A largely helical protein surface poses a chemical problem: a binder must cover its exposed hydrophobic groups without stranding the charges and backbone polar groups between them. Here that surface belonged to the type II restriction enzyme NspV from Nostoc sp., and the binder was an antibody Fv. None of these binders was made or assayed; all structures and binding effects were predicted.

Target sequence: TILTIEALRTEAAIFSAAESIHPEPLLYGVTDGKAVGTYIEQKFRLYLKEHYEFVQGNSASGIDFPGLLVDVKVTSIRQPQSSCPFKSARQKIFGLGYSLLIFVYDKIDNSTNRTATLNILHTIYVSAERTADFQMTRGIRNILANEGNKDDLIAFMSDRNLPVDEIEAGNVADEILRNPPMQGFLTISNALQWRLQYGRVIERAGQEDGILTVYRNNP

Starting Fv: VH: QVQLVESGGGVVQPGRSLRLSCTASGFTFSDYAMHWVRQAPAKGLEWVAVIWYDGSNKYYADSVKGRFTFSRDNSQDTLYLQLNSLRPEDTAVYYCARHPYYSGSKYGAFDIWGQGTMVTVSS VL: AIRMTQSPSSFSASTGDRVTITCRASQDISSYVAWYQQKSGKAPKFLIYAASTLQSGVPSRFSGSGSGTDFTLTINSLQSEDFATYYCQQYYSTPYTFGQGTRVEIT

Predicted structure:
């Protein structure tokens, strides 16, 4: 069966429910969030391979499901963030260029039993146009709502230290005026790579178009 | 045909070392965590160690921790177990075993076993 | 470490007999129990996981039951190829541990 985005979301919910009750003794004592994330991503990919055909991601493609333009992110509820490669400053305004499927876990070790529980508390699908930066898009949308011009947009981008030169800033401003961006819901900061923070999408899942609750573990 | 083949066993004196290998075929080796399990003569089964699918994490039984080192080479579909400071109680048939990939209810059982390689530690 | 205690240690039986082997865990391990068959000189063969689910290719005369601390393997009509040693194994936590084995012998 060929994997679709609808099937991906349905299967992610089933996977999240099953993983939330399964003991994870191999994760006992693992404190590295990247290791936990890679572990869950591998299990989910193998779970899908049993019944679905899809193009698998690699280091060259940079995302997990390039045929669907979806990347999987696995993050802790205690600090829900991850990184991704910087491609363009436009990503803070128009989105990453792909959708996100985010698994948010709470890992609890039990030292008496020497095992762990990896509870998937939220699984969230964020459509590509909602993956832009919240503050950047809010400011731009306010400028447009108040009939601001190209110079106002360039000044705002400069004030917010968007990493663009003068020519690129002008091109981006022209693009904003032609195709106003949607409100983004990530927090995207610039370090060595983009740092994506997911607190807002966790809060707003199911309440915003393009930010879907795939799974929620609510007792 | 899914197969695991162990090698490297032999007779050694206490305090010496051996290196066991396990070669996999018939499945995508890099998808699976792998185990070593041993069985002393006329005795039951004892779990020894596990290694994650990518080799990034490992767990050992207390009886071998600090003396045995588990590694894998996914480019050659091969597992290695380095046995250092061997003791007479390490005498056993050593099996490699496959950790099945995702199926939450059987994740941790051993679905495929090799035929084993014998390690004898005696003076 | 979770101790798995099998009973009996050996059992004499004839073809056609119903054989019951029990396994007790030293703590609650939910249903994370597997059963293996091992013939003399051979590697163990995977029979049952999750206490009661038969692995593909295992004859339906084998069944498993239990949850928590008490688990049972049953062979409903023993065949000549079933004379072997049987092991339970918990996979709830590391270190993974096995029962001491139950040898099913021909009468």

Numbering is sequential along each chain. Binder residues carry HC (heavy chain) or LC (light chain), and unprefixed residues belong to the target. Each variant was built on the template, the best design up to that point.

## Variant 1

HC p.Tyr101Met replaced a CDR-H3 ring that rested against Leu46. Should this substitution be made, the prediction ran, recognition of the target would improve. The methionine kept Leu46 and also reached Tyr39, perhaps because a flexible chain fitted between them more easily than a ring. This became the template.

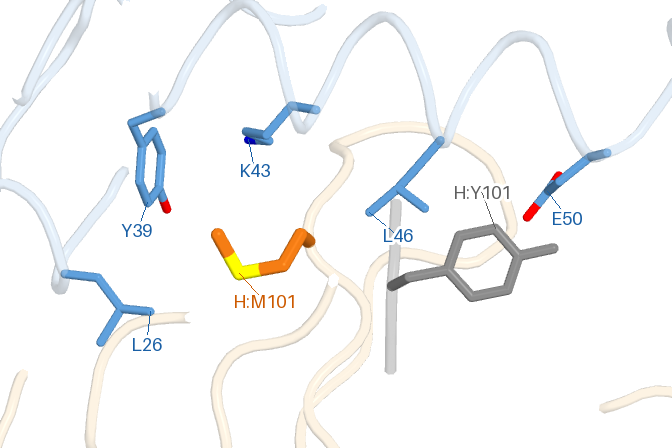
HC p.Tyr101Met, with the old side chain gray, the new one orange, and target residues including Tyr39 and Leu46 blue. Here and below, any dashes link polar atoms that lie close in one sampled model; the discussion ignores those that don't recur across predictions.

## Variant 2

In HC p.Trp52Phe/p.Met101Leu, the CDR-H2 tryptophan had touched Leu26, Leu27, Val30, Ala35 and Tyr39 and hydrogen-bonded to the Leu26 backbone; the methionine had bridged Tyr39 and Leu46. Modelled with the target, the variant was seemingly a far weaker binder. No reliable complex emerged. Losing the broad indole was a plausible cause, although neither substitution was isolated.

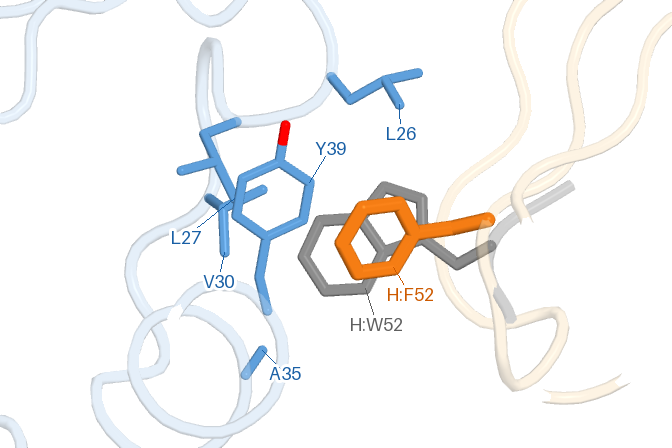
HC p.Trp52Phe with Leu26, Leu27, Val30, Ala35 and Tyr39.

## Variant 3

HC p.Met101Leu/p.Gly108Pro changed the same methionine and a CDR-H3 glycine with no lasting target contact. The verdict was to drop it: predicted binding was far worse. The Fv could not be placed with confidence. Proline may have forbidden a loop conformation that glycine allowed.

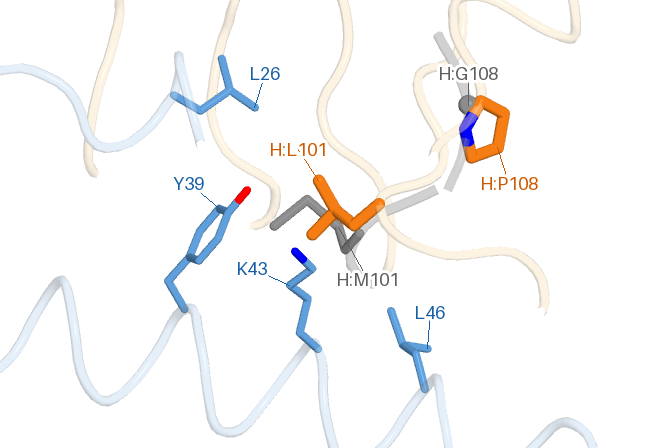
HC p.Met101Leu/p.Gly108Pro with Leu26, Tyr39, Lys43 and Leu46.

## Variant 4

HC p.Tyr59Trp/p.Met101Leu altered, besides the methionine, a CDR-H2 tyrosine that lay on Leu26 and hydrogen-bonded to the Leu26 and Tyr28 backbone. With both changes, recognition was expected to continue about unaltered. The tryptophan touched Leu26 and Val30 without those bonds, while the leucine met Leu46 and Glu50. Gains and losses may have cancelled, and the template stayed.

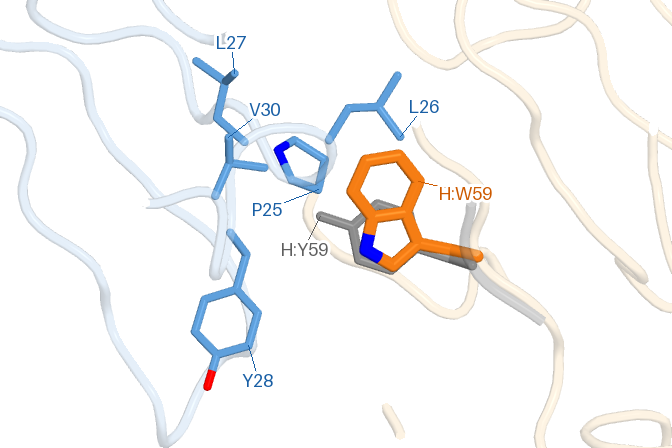
HC p.Tyr59Trp with Leu26, Tyr28 and Val30.

## Variant 5

HC p.Met101Leu/p.Ser103Thr replaced the methionine and a CDR-H3 serine hydrogen-bonded to Glu19. The modelled variant seemed little different as a binder and was not kept. The threonine retained that bond and added Phe15 and Tyr47, but the leucine touched only Leu46 and HC Trp52 lost its bond to Leu26, apparently an even trade.

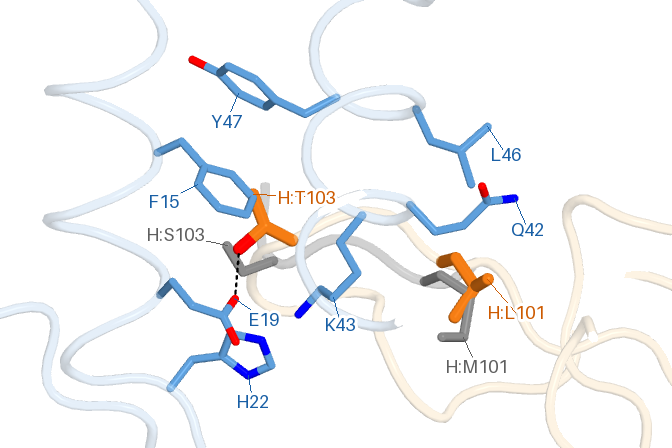
HC p.Met101Leu/p.Ser103Thr with Phe15, Glu19, Leu46 and Tyr47.

## Variant 6

HC p.Asn57Tyr/p.Met101Leu changed the methionine along with a CDR-H2 asparagine that grazed Leu26 and Val30. It was a keeper, predicted to bind slightly better. The tyrosine settled against Val30 and the leucine against Tyr39. Better cover of Val30 may have helped, but the credit could not be divided. Both entered the template.

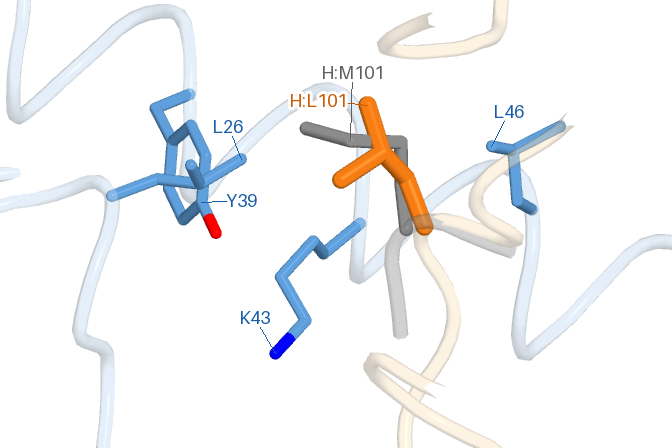
HC p.Met101Leu with Leu26, Tyr39, Lys43 and Leu46.

## Variant 7

HC p.Tyr57Asn/p.Tyr107Trp removed the ring on Val30 and enlarged a CDR-H3 tyrosine that touched His22, Glu24 and Pro25 and hydrogen-bonded to Glu24 and Tyr39. Were both made, computed recognition would improve slightly. The asparagine held no stable contact, while the tryptophan lay against His22 and Pro23. These contacts did not clearly explain the gain. Both substitutions were carried forward.

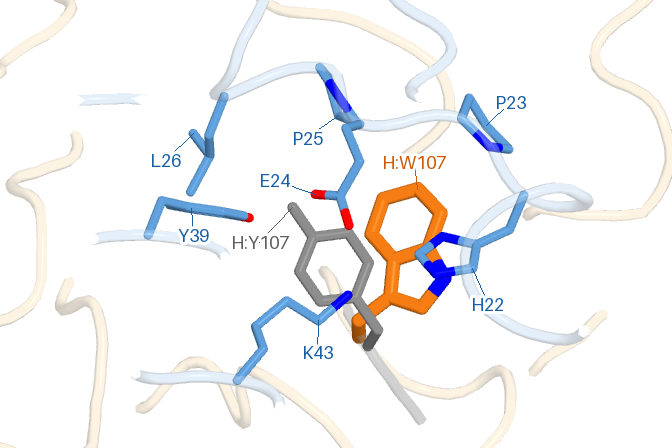
HC p.Tyr107Trp with His22, Pro23, Glu24, Pro25 and Tyr39.

## Variant 8

HC p.Asp31Val/p.Trp107Leu replaced that tryptophan and a CDR-H1 aspartate that paired with Lys49, hydrogen-bonded to Gln42 and touched Leu46. In the model it appeared a far weaker binder, with no dependable binding geometry. Valine could supply neither polar interaction, a likely cost, though losing the indole may also have mattered.

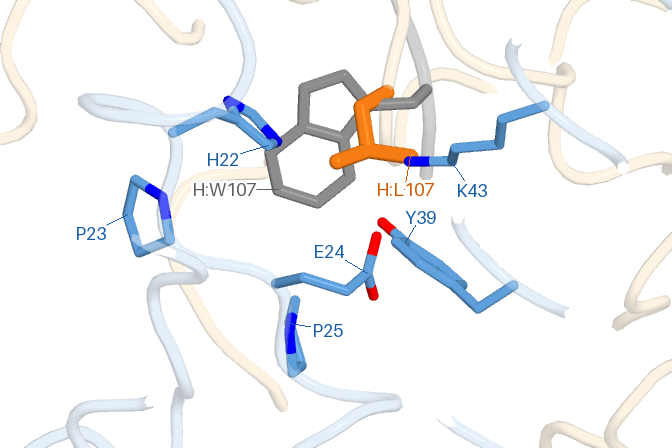
HC p.Trp107Leu with His22, Pro23, Glu24 and Pro25.

## Variant 9

In HC p.Leu101Trp/p.Trp107Tyr, the template's leucine had rested on Leu46 and its tryptophan on His22 and Pro23. This one was dropped, as predicted binding was probably worse. HC Trp101 met Tyr39 instead, HC Tyr107 kept only His22, and HC Tyr53 lost its bond to the Thr38 backbone. The new indole may have been too bulky.

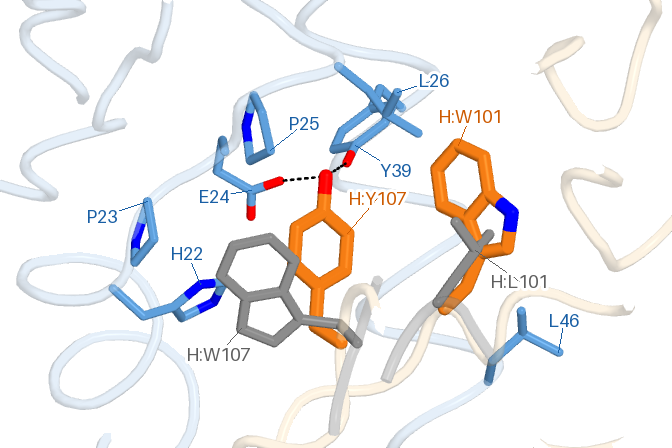
HC p.Leu101Trp/p.Trp107Tyr with His22, Pro23, Tyr39 and Leu46.

## Variant 10

HC p.Trp107Phe alone shrank the ring lying on His22 and Pro23. Should it be made, predicted recognition would remain much the same. The phenylalanine had no persistent contact, while neighbouring loop residues gained some, suggesting that the indole's contacts were dispensable. The template was unchanged.

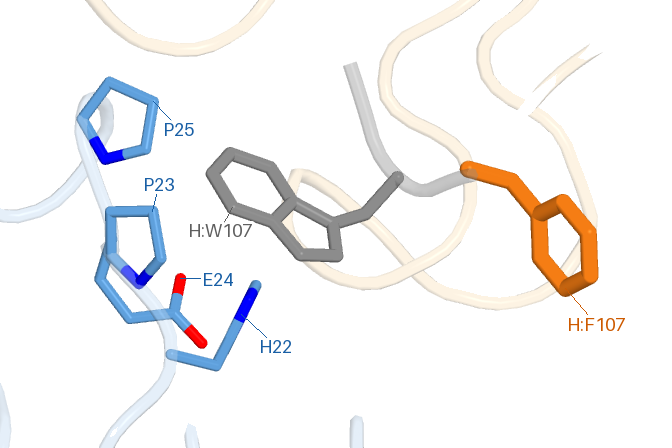
HC p.Trp107Phe with His22, Pro23, Glu24 and Pro25.

## Variant 11

HC p.Ala33Tyr/p.Trp107Tyr/p.Gly108Asp changed a CDR-H1 alanine that brushed Leu26, the tryptophan on His22 and Pro23, and the noncontacting glycine. Modelled in complex, it was seemingly a weaker binder. HC Tyr33 reached Leu26 and Tyr39, but HC Tyr107 made no lasting contact and HC Tyr53 lost Tyr39. HC Asp108 sat near Glu24, so repulsion may have contributed.

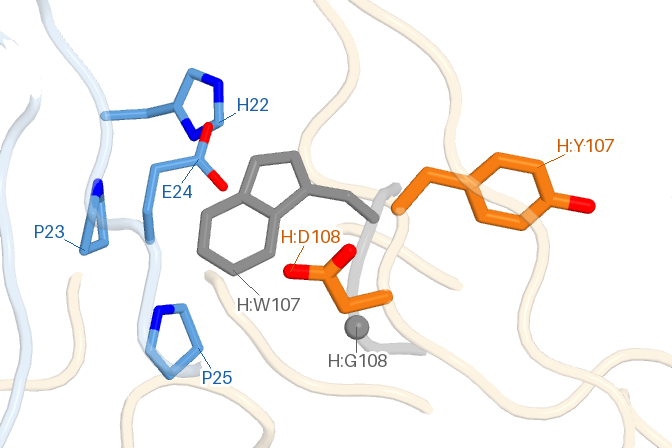
HC p.Trp107Tyr/p.Gly108Asp with His22, Pro23, Glu24 and Pro25.

## Variant 12

HC p.Trp107Tyr/LC p.Ala50Trp replaced the same tryptophan and a CDR-L2 alanine without a stable target partner. It was one to drop, computed to bind far worse. No trustworthy pose was available to explain why, though the bulky LC tryptophan might have crowded neighbouring loops.

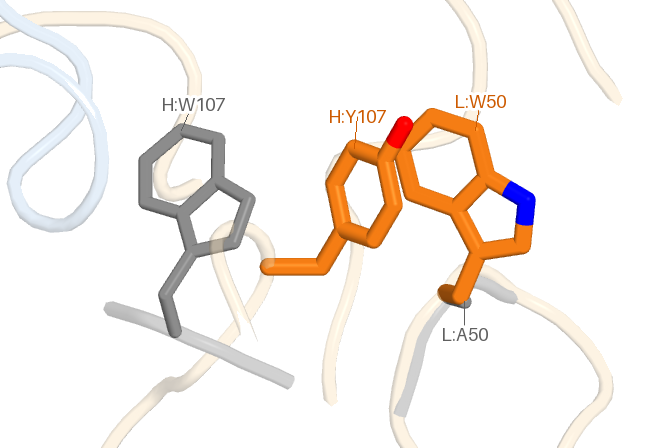
HC p.Trp107Tyr/LC p.Ala50Trp, with the old binder overlaid on the new pose and no target residue near enough to draw.

## Variant 13

HC p.Ala33Phe/p.Trp107Tyr again replaced the alanine near Leu26 and the tryptophan on His22 and Pro23. With this pair, recognition was expected to improve slightly. The phenylalanine covered Leu26 and Tyr39, taking over Leu26 from HC Trp52 and HC His99, and the tyrosine touched His22. Both joined the template. By comparison, variant 11 had probably suffered from HC Asp108, the hydroxyl of HC Tyr33, or both.

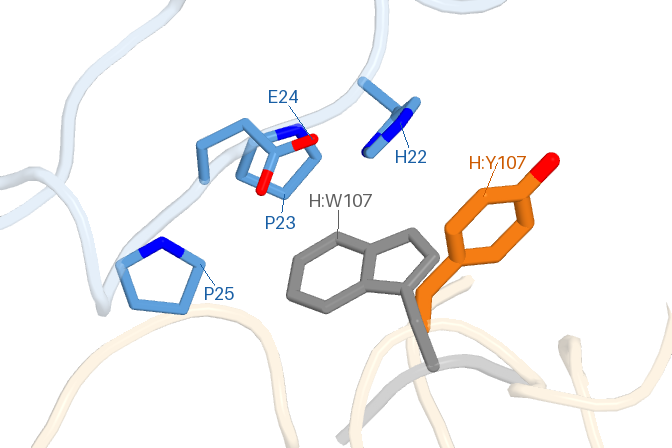
HC p.Trp107Tyr with His22, Pro23, Glu24 and Pro25.

## Variant 14

HC p.Asn57Ile/p.Ser103Leu came with LC p.Ser30Arg/p.Tyr96Phe. HC Asn57 and LC Ser30 (CDR-L1) had lacked firm contacts, HC Ser103 had skimmed Tyr47, and LC Tyr96 (CDR-L3) had leaned on Pro25. The variant was a keeper, predicted to bind better, and became the template.

The isoleucine met Val30, and the leucine covered Phe15, Ala18 and Tyr47. The arginine hydrogen-bonded to the Ile21 backbone, while the phenylalanine touched Pro25 and Leu26. Wider hydrophobic burial was a likely reason, but no single substitution could be credited.

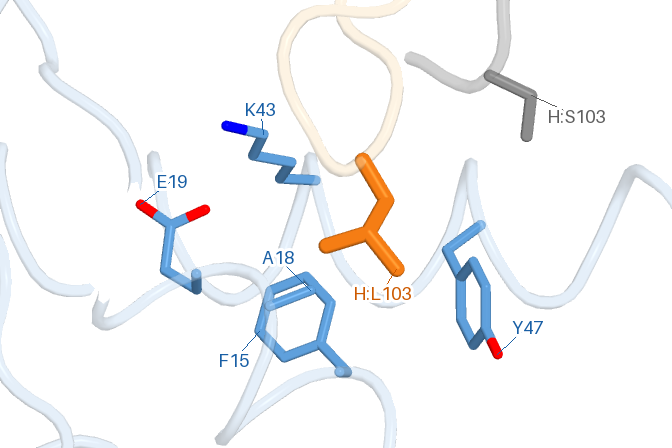
HC p.Ser103Leu with Phe15, Ala18 and Tyr47, the old binder overlaid on the new pose.

## Variant 15

HC p.Tyr102Arg/p.Ser105Pro changed a CDR-H3 tyrosine lying against Glu50 and a serine that did not engage the target. The modelled variant was seemingly a stronger binder, and both substitutions were kept. The arginine formed a salt bridge with Glu50, the proline stayed uninvolved, and HC Leu103 gained Glu19. Charge pairing, a stiffer loop or both may have been responsible.

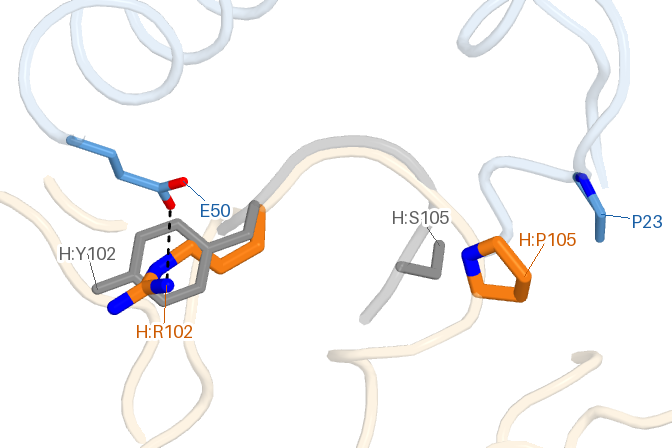
HC p.Tyr102Arg/p.Ser105Pro with Pro23 and Glu50.

## The resulting design

Variant 15 was the overall best, predicted to bind far better than the starting Fv through a confidently modelled interface. It carried HC p.Ala33Phe/p.Asn57Ile/p.Tyr101Leu/p.Tyr102Arg/p.Ser103Leu/p.Ser105Pro and LC p.Ser30Arg/p.Tyr96Phe.

Final Fv: VH: QVQLVESGGGVVQPGRSLRLSCTASGFTFSDYFMHWVRQAPAKGLEWVAVIWYDGSIKYYADSVKGRFTFSRDNSQDTLYLQLNSLRPEDTAVYYCARHPLRLGPKYGAFDIWGQGTMVTVSS VL: AIRMTQSPSSFSASTGDRVTITCRASQDIRSYVAWYQQKSGKAPKFLIYAASTLQSGVPSRFSGSGSGTDFTLTINSLQSEDFATYYCQQYYSTPFTFGQGTRVEIT

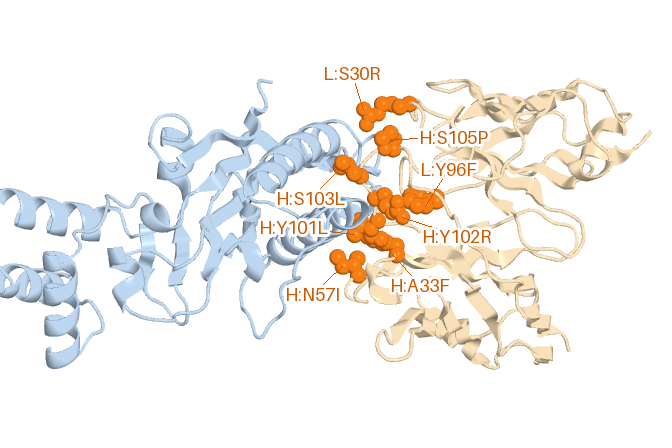
The final complex, with the target pale blue, the binder pale orange and side chains that differ from the start as orange spheres.

The predictions favored aromatic cover of Leu26, Leu27 and Tyr39, shared between HC Phe33 and HC Trp52. Aliphatic side chains extended it: HC Ile57 on Val30, HC Leu101 between Tyr39 and Leu46, and HC Leu103 on Phe15, Ala18 and Tyr47. LC Tyr32, LC Tyr92 and LC Phe96 laid rings over Pro23 and Pro25.

The favored design also matched charges, with HC Asp31 facing Arg45 and Lys49, and HC Arg102 facing Glu50. HC Tyr53 and HC Tyr59 hydrogen-bonded to target backbone, while LC Gln27, LC Tyr92 and LC Ser93 offered polar partners from Asn113 to Thr115.

The warnings all came from combined substitutions and were therefore tentative. The predictions favored keeping HC Trp52, HC Asp31 and an aromatic ring at HC 107, and avoiding proline or aspartate at HC 108, tryptophan at LC 50 and probably tryptophan at HC 101.